Interviewer: The target is a DUF2218 domain-containing protein from Mycobacteriales.

Its sequence is: MAEHVYPVASLAVVSTDRPHRYGKQLVGHLGRRHGGEWDAETGAGWIDLANGRATVAAEGEALRLRVAAESDEELVRLEDVVGGHLVRFGERDELSVAWERDSASR

The starting nanobody is: EVQLVESGGGLVQPGGSLTLSCAASGFTFSSYSMAWYRQAPGKKRELVAYITYQGRTYYMDSVKGRFTISRDNAKNSVYLQMNSLRAEDTAVYYCAKAYGLLNPGGNAEVDYWGQGTLVTVSS

Predicted structure:
Amino acid sequence: MAEHVYPVASLAVVSTDRPHRYGKQLVGHLGRRHGGEWDAETGAGWIDLANGRATVAAEGEALRLRVAAESDEELVRLEDVVGGHLVRFGERDELSVAWERDSASR
Amino acid sequence: EVQLVESGGGLVQPGGSLTLSCAASGFTFSSYSMAWYRQAPGKKRELVAYITYQGRTYYMDSVKGRFTISRDNAKNSVYLQMNSLRAEDTAVYYCAKAYGLLNPGGNAEVDYWGQGTLVTVSS
Repeated sequence: MAEHVYPVASLAVVSTDRPHRYGKQLVGHLGRRHGGEWDAETGAGWIDLANGRATVAAEGEALRLRVAAESDEELVRLEDVVGGHLVRFGERDELSVAWERDSASR
Repeated sequence: EVQLVESGGGLVQPGGSLTLSCAASGFTFSSYSMAWYRQAPGKKRELVAYITYQGRTYYMDSVKGRFTISRDNAKNSVYLQMNSLRAEDTAVYYCAKAYGLLNPGGNAEVDYWGQGTLVTVSS
């Protein structure tokens, strides 16, 4: 698993009545390139990405996202990758993703 | 149905300027990232500029400082301002509906392509 600690991170909470469906879809799609795993029992997963990593958790009627990256420039790019895929997957549900910087490194 | 209609291409001398426009319809424009690609004769189509749904911009190295991508969500439009044009900028330019720039120097994931507009830079 990823033991590397990324210096910058962002968080998003996406409202949806189908957080497990979208979480599984997101991890399954984006995890093909560098690795990822969705645990259906916990409703949580991770995705390795170029120069960063995402974590995904279904909680209640929300999908919680965290992206972490090597630099601010990479962080903004990974926000676009993760957020853009989720918006496309959830276009019918009009999903939206708003990112906030995470001052905690976890 | 998604439509992307480019305009603004033409013939220009080296050092000149052009503004390309792309009118989009058939999707929620403000929710998607957009890109300009170009394809010169005999070459692969390559990413020129990318703008996220949040307004962040990315450029290939050879156009940084010369080209500016922008968007107007009220007009469902994306633009490419091209200044200090060079002969090597000659290409067909394509508007693209995108949803992620997968690697730092690389390609976006593209959902739809426009028909293209020709830019010719010639002395």

Designer: All structures and binding outcomes here are predictions, with no experimental measurements behind them.

Interviewer: The first trial is Ser31Tyr, in the nanobody's CDR1 loop. What happens?

Designer: The modelled interaction gets weaker. Serine only grazes the target's Val87, and with tyrosine there is no reliable placement of the nanobody. The aromatic ring may be too bulky or rigid for this spot. The starting design stays.

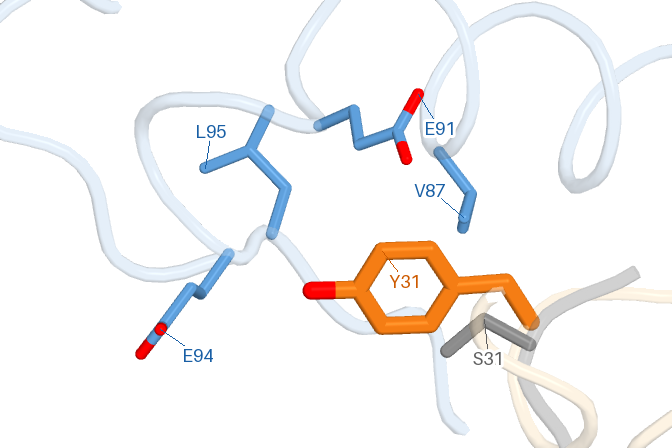
Ser31Tyr is shown with the old side chain in gray, the new one in orange, and target residues Val87, Glu91, Glu94 and Leu95 in blue. Here and below, any dashes link polar atoms that lie close in one sampled model; the discussion ignores those that don't recur across predictions.

Interviewer: What about Gly100Arg, in CDR3?

Designer: The predicted effect is negative, so glycine remains. It lies lightly against the target's Asp80 and Val81, whereas the arginine variant has no dependable pose. Glycine has no side chain and allows unusual backbone angles, so a long, charged replacement could crowd the interface or distort the loop.

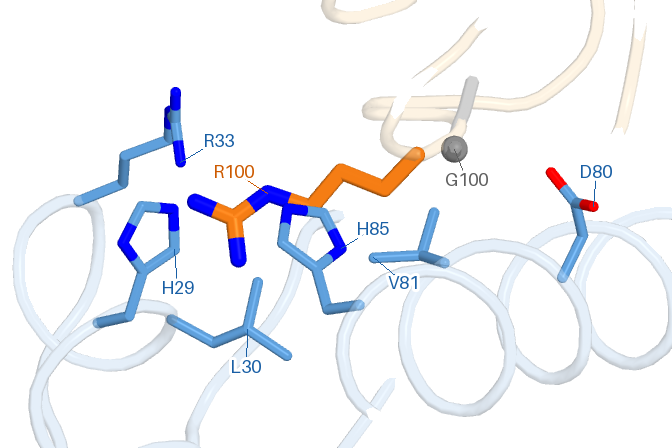
The Gly100Arg variant is laid onto the earlier design's pose, with target residues including Arg33, Asp80, Val81 and His85.

Interviewer: How does Ser31Ile fare in CDR1?

Designer: The modelled interaction gets much stronger. Where serine just brushed the target's Val87, isoleucine packs against Val87, Arg88 and Glu91, and its backbone hydrogen-bonds to Arg88. A branched hydrocarbon plausibly suits the surface formed by the valine and the carbon stretches of those two charged side chains.

Other contacts shift too. The nanobody's Thr28 takes over from Tyr32 in hydrogen-bonding to target Glu91, and its Tyr53 settles against target Gly84 and Val87, while its Tyr99 leaves Gly84. Ser31Ile is carried forward in the best design so far.

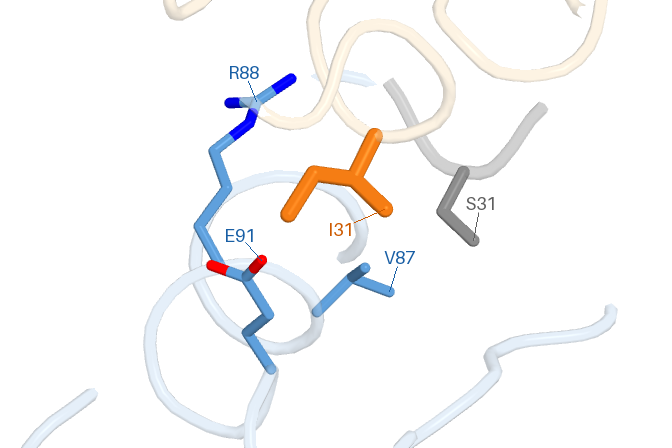
Ser31Ile is shown with target residues Val87, Arg88 and Glu91.

Interviewer: And Ile31Thr at that same position?

Designer: That has a large negative predicted effect. Isoleucine's fit against the target's Val87, Arg88 and Glu91 gives way to an uncertain pose. Threonine branches in the same way but is smaller and carries a hydroxyl, which suggests that branching is insufficient without enough nonpolar surface. Ile31 stays.

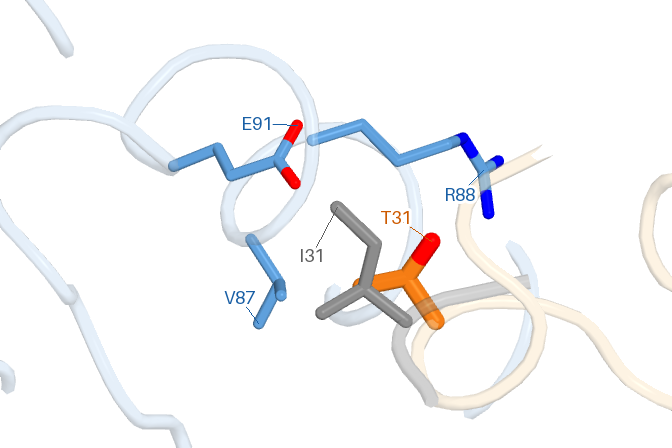
Ile31Thr appears beside target residues Val87, Arg88 and Glu91.

Interviewer: What does Tyr99Phe do in CDR3?

Designer: It makes the modelled interaction much weaker, and tyrosine is retained. Tyr99 hydrogen-bonds to the target's Arg88 through its backbone, while the phenylalanine variant cannot be placed with confidence. The mutation removes only the ring hydroxyl, so that group seems to matter, but the backbone contact doesn't explain why.

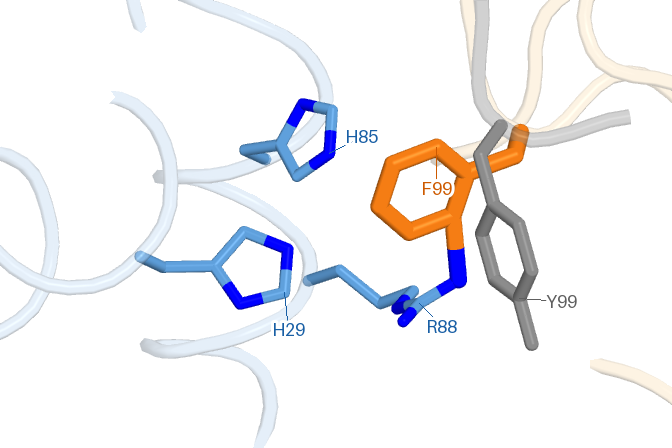
Tyr99Phe is shown with target residues His29, His85 and Arg88.

Interviewer: In CDR2, what comes of Tyr58Ile?

Designer: The predicted effect is strongly positive. Tyrosine rests against the target's Glu73, whereas isoleucine lies against Arg77, and the nanobody's Pro104 loses its own contact with that arginine. A compact aliphatic group may fit along the arginine's carbon chain better than a broad ring does. Tyr58Ile joins Ser31Ile in the best design so far.

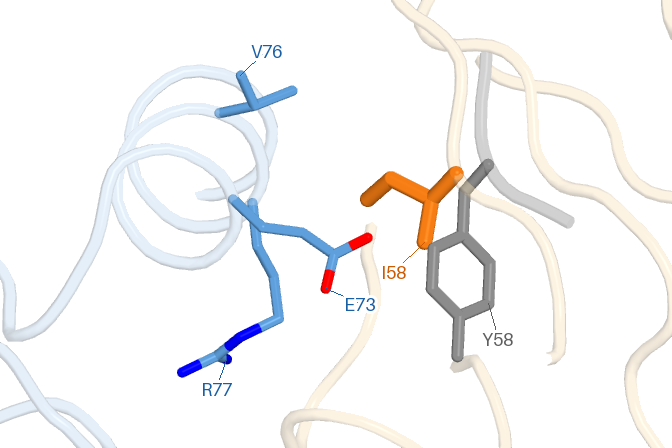
Tyr58Ile is drawn with target residues Glu73, Val76 and Arg77.

Interviewer: How about Tyr53Asn, also in CDR2?

Designer: The modelled interaction becomes far weaker, so Tyr53 stays. Its ring covers the target's Gly83, Gly84 and Val87, while asparagine merely skims Val97. Glycines leave a flat patch on a helix, which a ring can probably cover better than a small amide.

The nanobody's Ile31 also loses its hold on target Arg88, and its Thr28 loses the bond to Glu91. New contacts from nanobody Tyr32 and Gln54 apparently don't compensate.

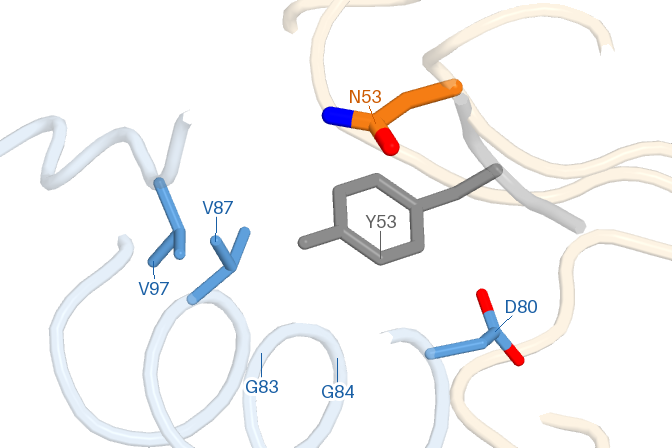
Tyr53Asn is shown with target residues including Gly83, Gly84, Val87 and Val97.

Interviewer: Arg56Asp reverses a charge in CDR2. What is the result?

Designer: The predicted effect is about neutral. Arginine contacts the target's Val76 and forms a salt bridge with Glu79. Aspartate keeps the Val76 contact but puts a negative charge near Glu79. That would ordinarily be unfavorable, so this charge pair seems to contribute little, perhaps because water screens it. Arg56 is kept.

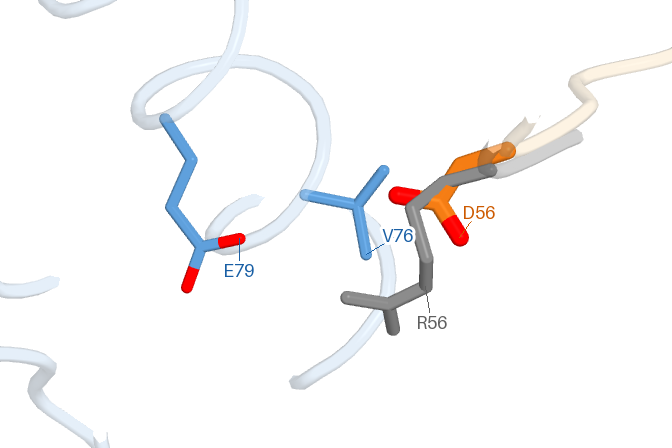
Arg56Asp appears with target residues Val76 and Glu79.

Interviewer: What happens with Thr28Arg, in CDR1?

Designer: The modelled interaction is essentially unchanged. Threonine hydrogen-bonds to the target's Glu91, while arginine leans against it without forming a salt bridge. The bridge between nanobody Arg56 and target Glu79 also disappears. Bringing opposite charges together doesn't guarantee a gain, and Thr28 stays.

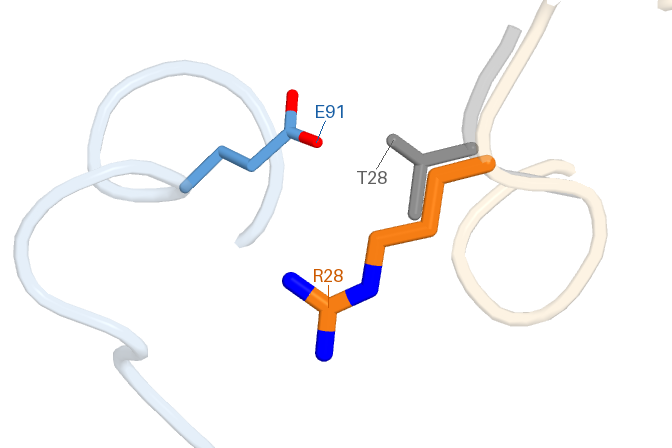
Thr28Arg is shown beside target residue Glu91.

Interviewer: And Ile31His, in the same loop?

Designer: The predicted effect is strongly negative. Histidine contacts the target's Ser96 in place of the Val87, Arg88 and Glu91 patch that isoleucine covers. The nanobody's Tyr53 comes off target Gly84 and Val87, and its Thr28 no longer bonds to Glu91. New contacts appear, including a salt bridge from nanobody Lys97 to target Glu91, but a polar ring seems a poor substitute for the aliphatic packing. Ile31 remains.

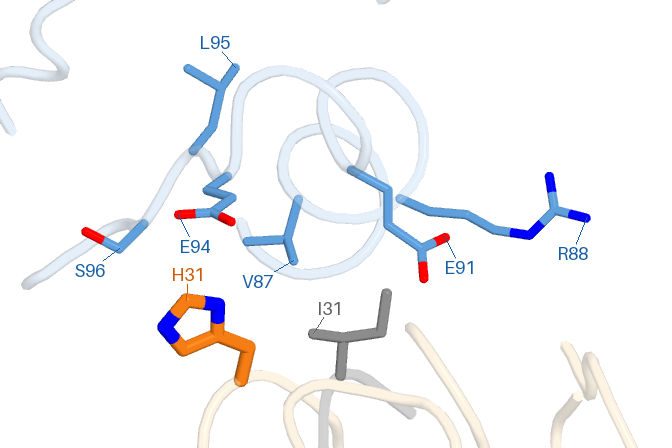
Ile31His is drawn with target residues including Val87, Arg88, Glu91 and Ser96.

Interviewer: Next door in CDR1, what does Tyr32Trp do?

Designer: The modelled interaction gets stronger. Both rings lie against the target's Arg88, and tryptophan's larger, electron-rich face may be a better partner for the positively charged side chain. In CDR3, Leu102 gains contact with target Val81 and loses a backbone hydrogen bond to Arg77, so the benefit may not be wholly local. The best design so far now carries Ser31Ile, Tyr32Trp and Tyr58Ile.

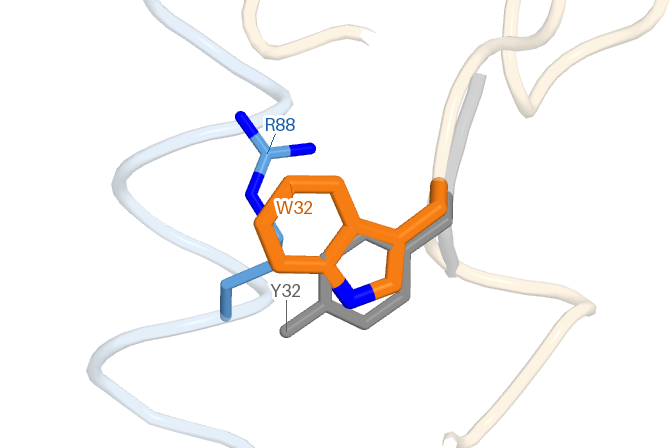
Tyr32Trp is shown beside target residue Arg88.

Interviewer: How does Leu102Ile fare in CDR3?

Designer: There is little predicted effect either way. Leucine sits against the target's Val81, whereas isoleucine meets His34 and makes a backbone hydrogen bond to Arg77. The nanobody's Pro104 and Glu109 pick up target Glu74 and Arg33, respectively. The two hydrophobic isomers seem to support comparable arrangements, and Leu102 stays.

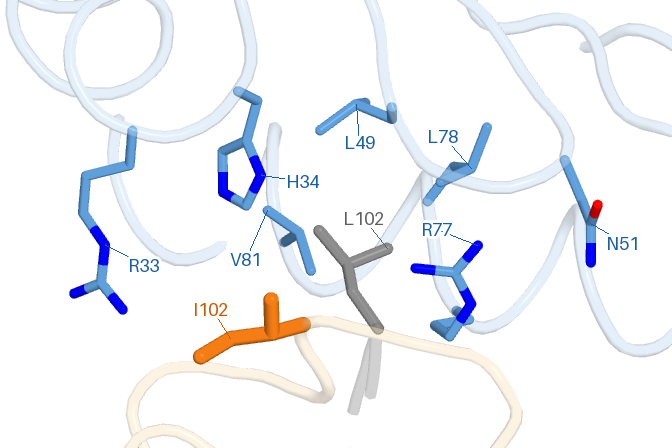
Leu102Ile appears with target residues including Arg33, His34, Arg77 and Val81.

Interviewer: What about Ile58Gly, in CDR2?

Designer: It weakens the modelled interaction, so isoleucine is kept. The packing against the target's Arg77 goes, and glycine makes no lasting contact in its place. The nanobody's Tyr50 also loses both its hydrogen bond and its packing with target Asp80. Isoleucine may therefore help position a neighbor as well as touching the target itself.

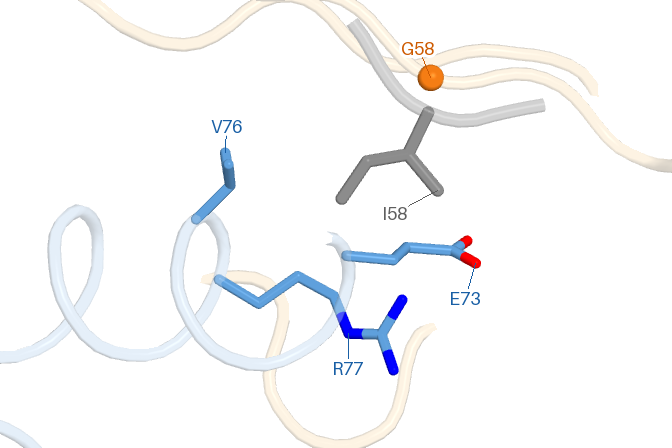
Ile58Gly is shown with target residues Glu73, Val76 and Arg77.

Interviewer: What comes of Leu101Phe, in CDR3?

Designer: The modelled interaction stays about the same. Either side chain rests on the target's Arg77. With phenylalanine, the backbone hydrogen bond to that arginine is absent, while nanobody Pro104 gains contact with target Ala50. There appears to be room for a ring but no advantage to it, so Leu101 remains.

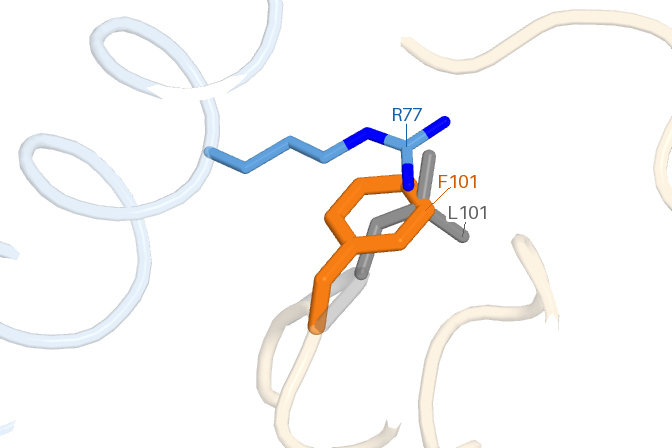
Leu101Phe is drawn beside target residue Arg77.

Interviewer: And Thr52His, in CDR2?

Designer: A much weaker modelled interaction results, and Thr52 stays. Threonine fits against the target's Asp80, but the histidine variant has no trustworthy pose. The nanobody's Ser33 and Tyr50 both hydrogen-bond to that same aspartate, so a bulkier ring could be crowding a closely fitted polar site.

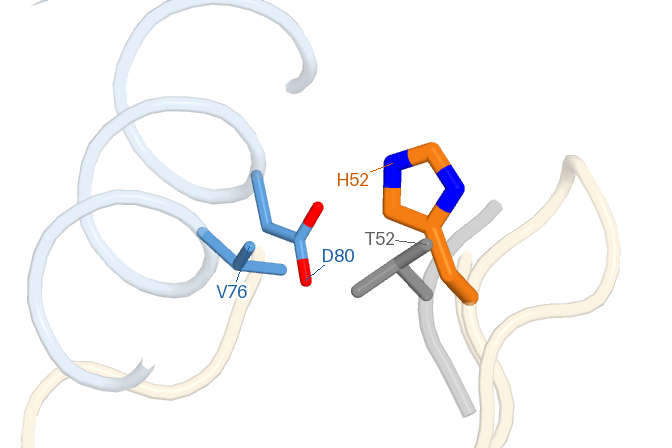
Thr52His is shown with target residues Val76 and Asp80.

Interviewer: What does Tyr53Glu do at the neighboring position?

Designer: Its predicted effect is large and negative, so tyrosine is retained. The ring over the target's Gly83, Gly84 and Val87 is gone, and the nanobody's placement becomes uncertain. Repulsion from target Asp80 might contribute, but neutral asparagine also fares badly, so loss of the broad ring is the simpler inference.

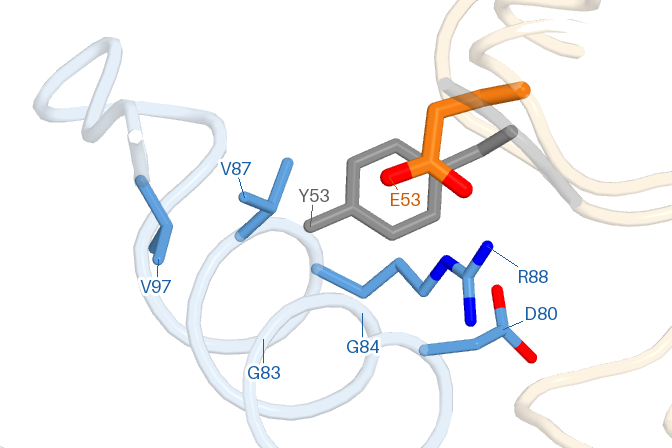
Tyr53Glu appears with target residues including Asp80, Gly83, Gly84 and Val87.

Interviewer: Which design is best overall?

Designer: The one combining Ser31Ile, Tyr32Trp and Tyr58Ile. Its modelled interaction is much stronger than the starting nanobody's, and its interface is predicted with confidence.

Its sequence is: EVQLVESGGGLVQPGGSLTLSCAASGFTFSIWSMAWYRQAPGKKRELVAYITYQGRTIYMDSVKGRFTISRDNAKNSVYLQMNSLRAEDTAVYYCAKAYGLLNPGGNAEVDYWGQGTLVTVSS

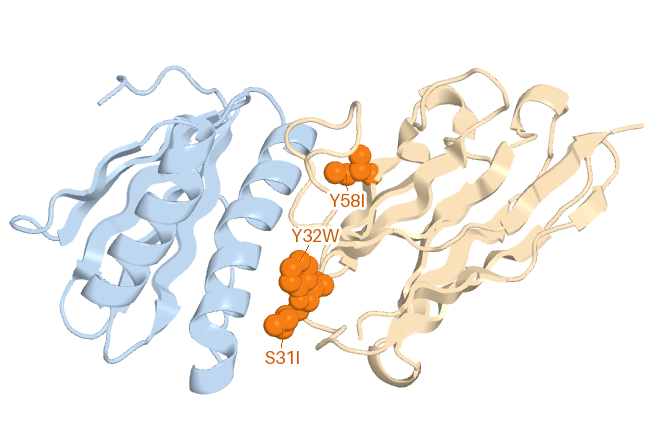
The whole final complex is shown with the target in pale blue, the nanobody in pale orange, and side chains that differ from the start as orange spheres.

Interviewer: So what does this target want from a binder?

Designer: The predictions favor well-fitted nonpolar and aromatic side chains along the target's helical stretch from Arg77 to Glu91, despite its many charges. On the nanobody, that means isoleucine at 31 against target Val87, Arg88 and Glu91, tryptophan at 32 against Arg88, tyrosine at 53 over Gly83, Gly84 and Val87, and isoleucine at 58 against Arg77. They also favor keeping the small Thr52 beside target Asp80, where nanobody Ser33 and Tyr50 supply hydrogen bonds, and preserving Tyr99 and Gly100 in CDR3.

The predictions argue against rings or small polar residues at nanobody position 31, asparagine or glutamate at 53, histidine at 52, and removing the side chain at 58. The charge changes tried at 28 and 56 and the hydrophobic swaps at 101 and 102 are tolerated, but bring no predicted gain.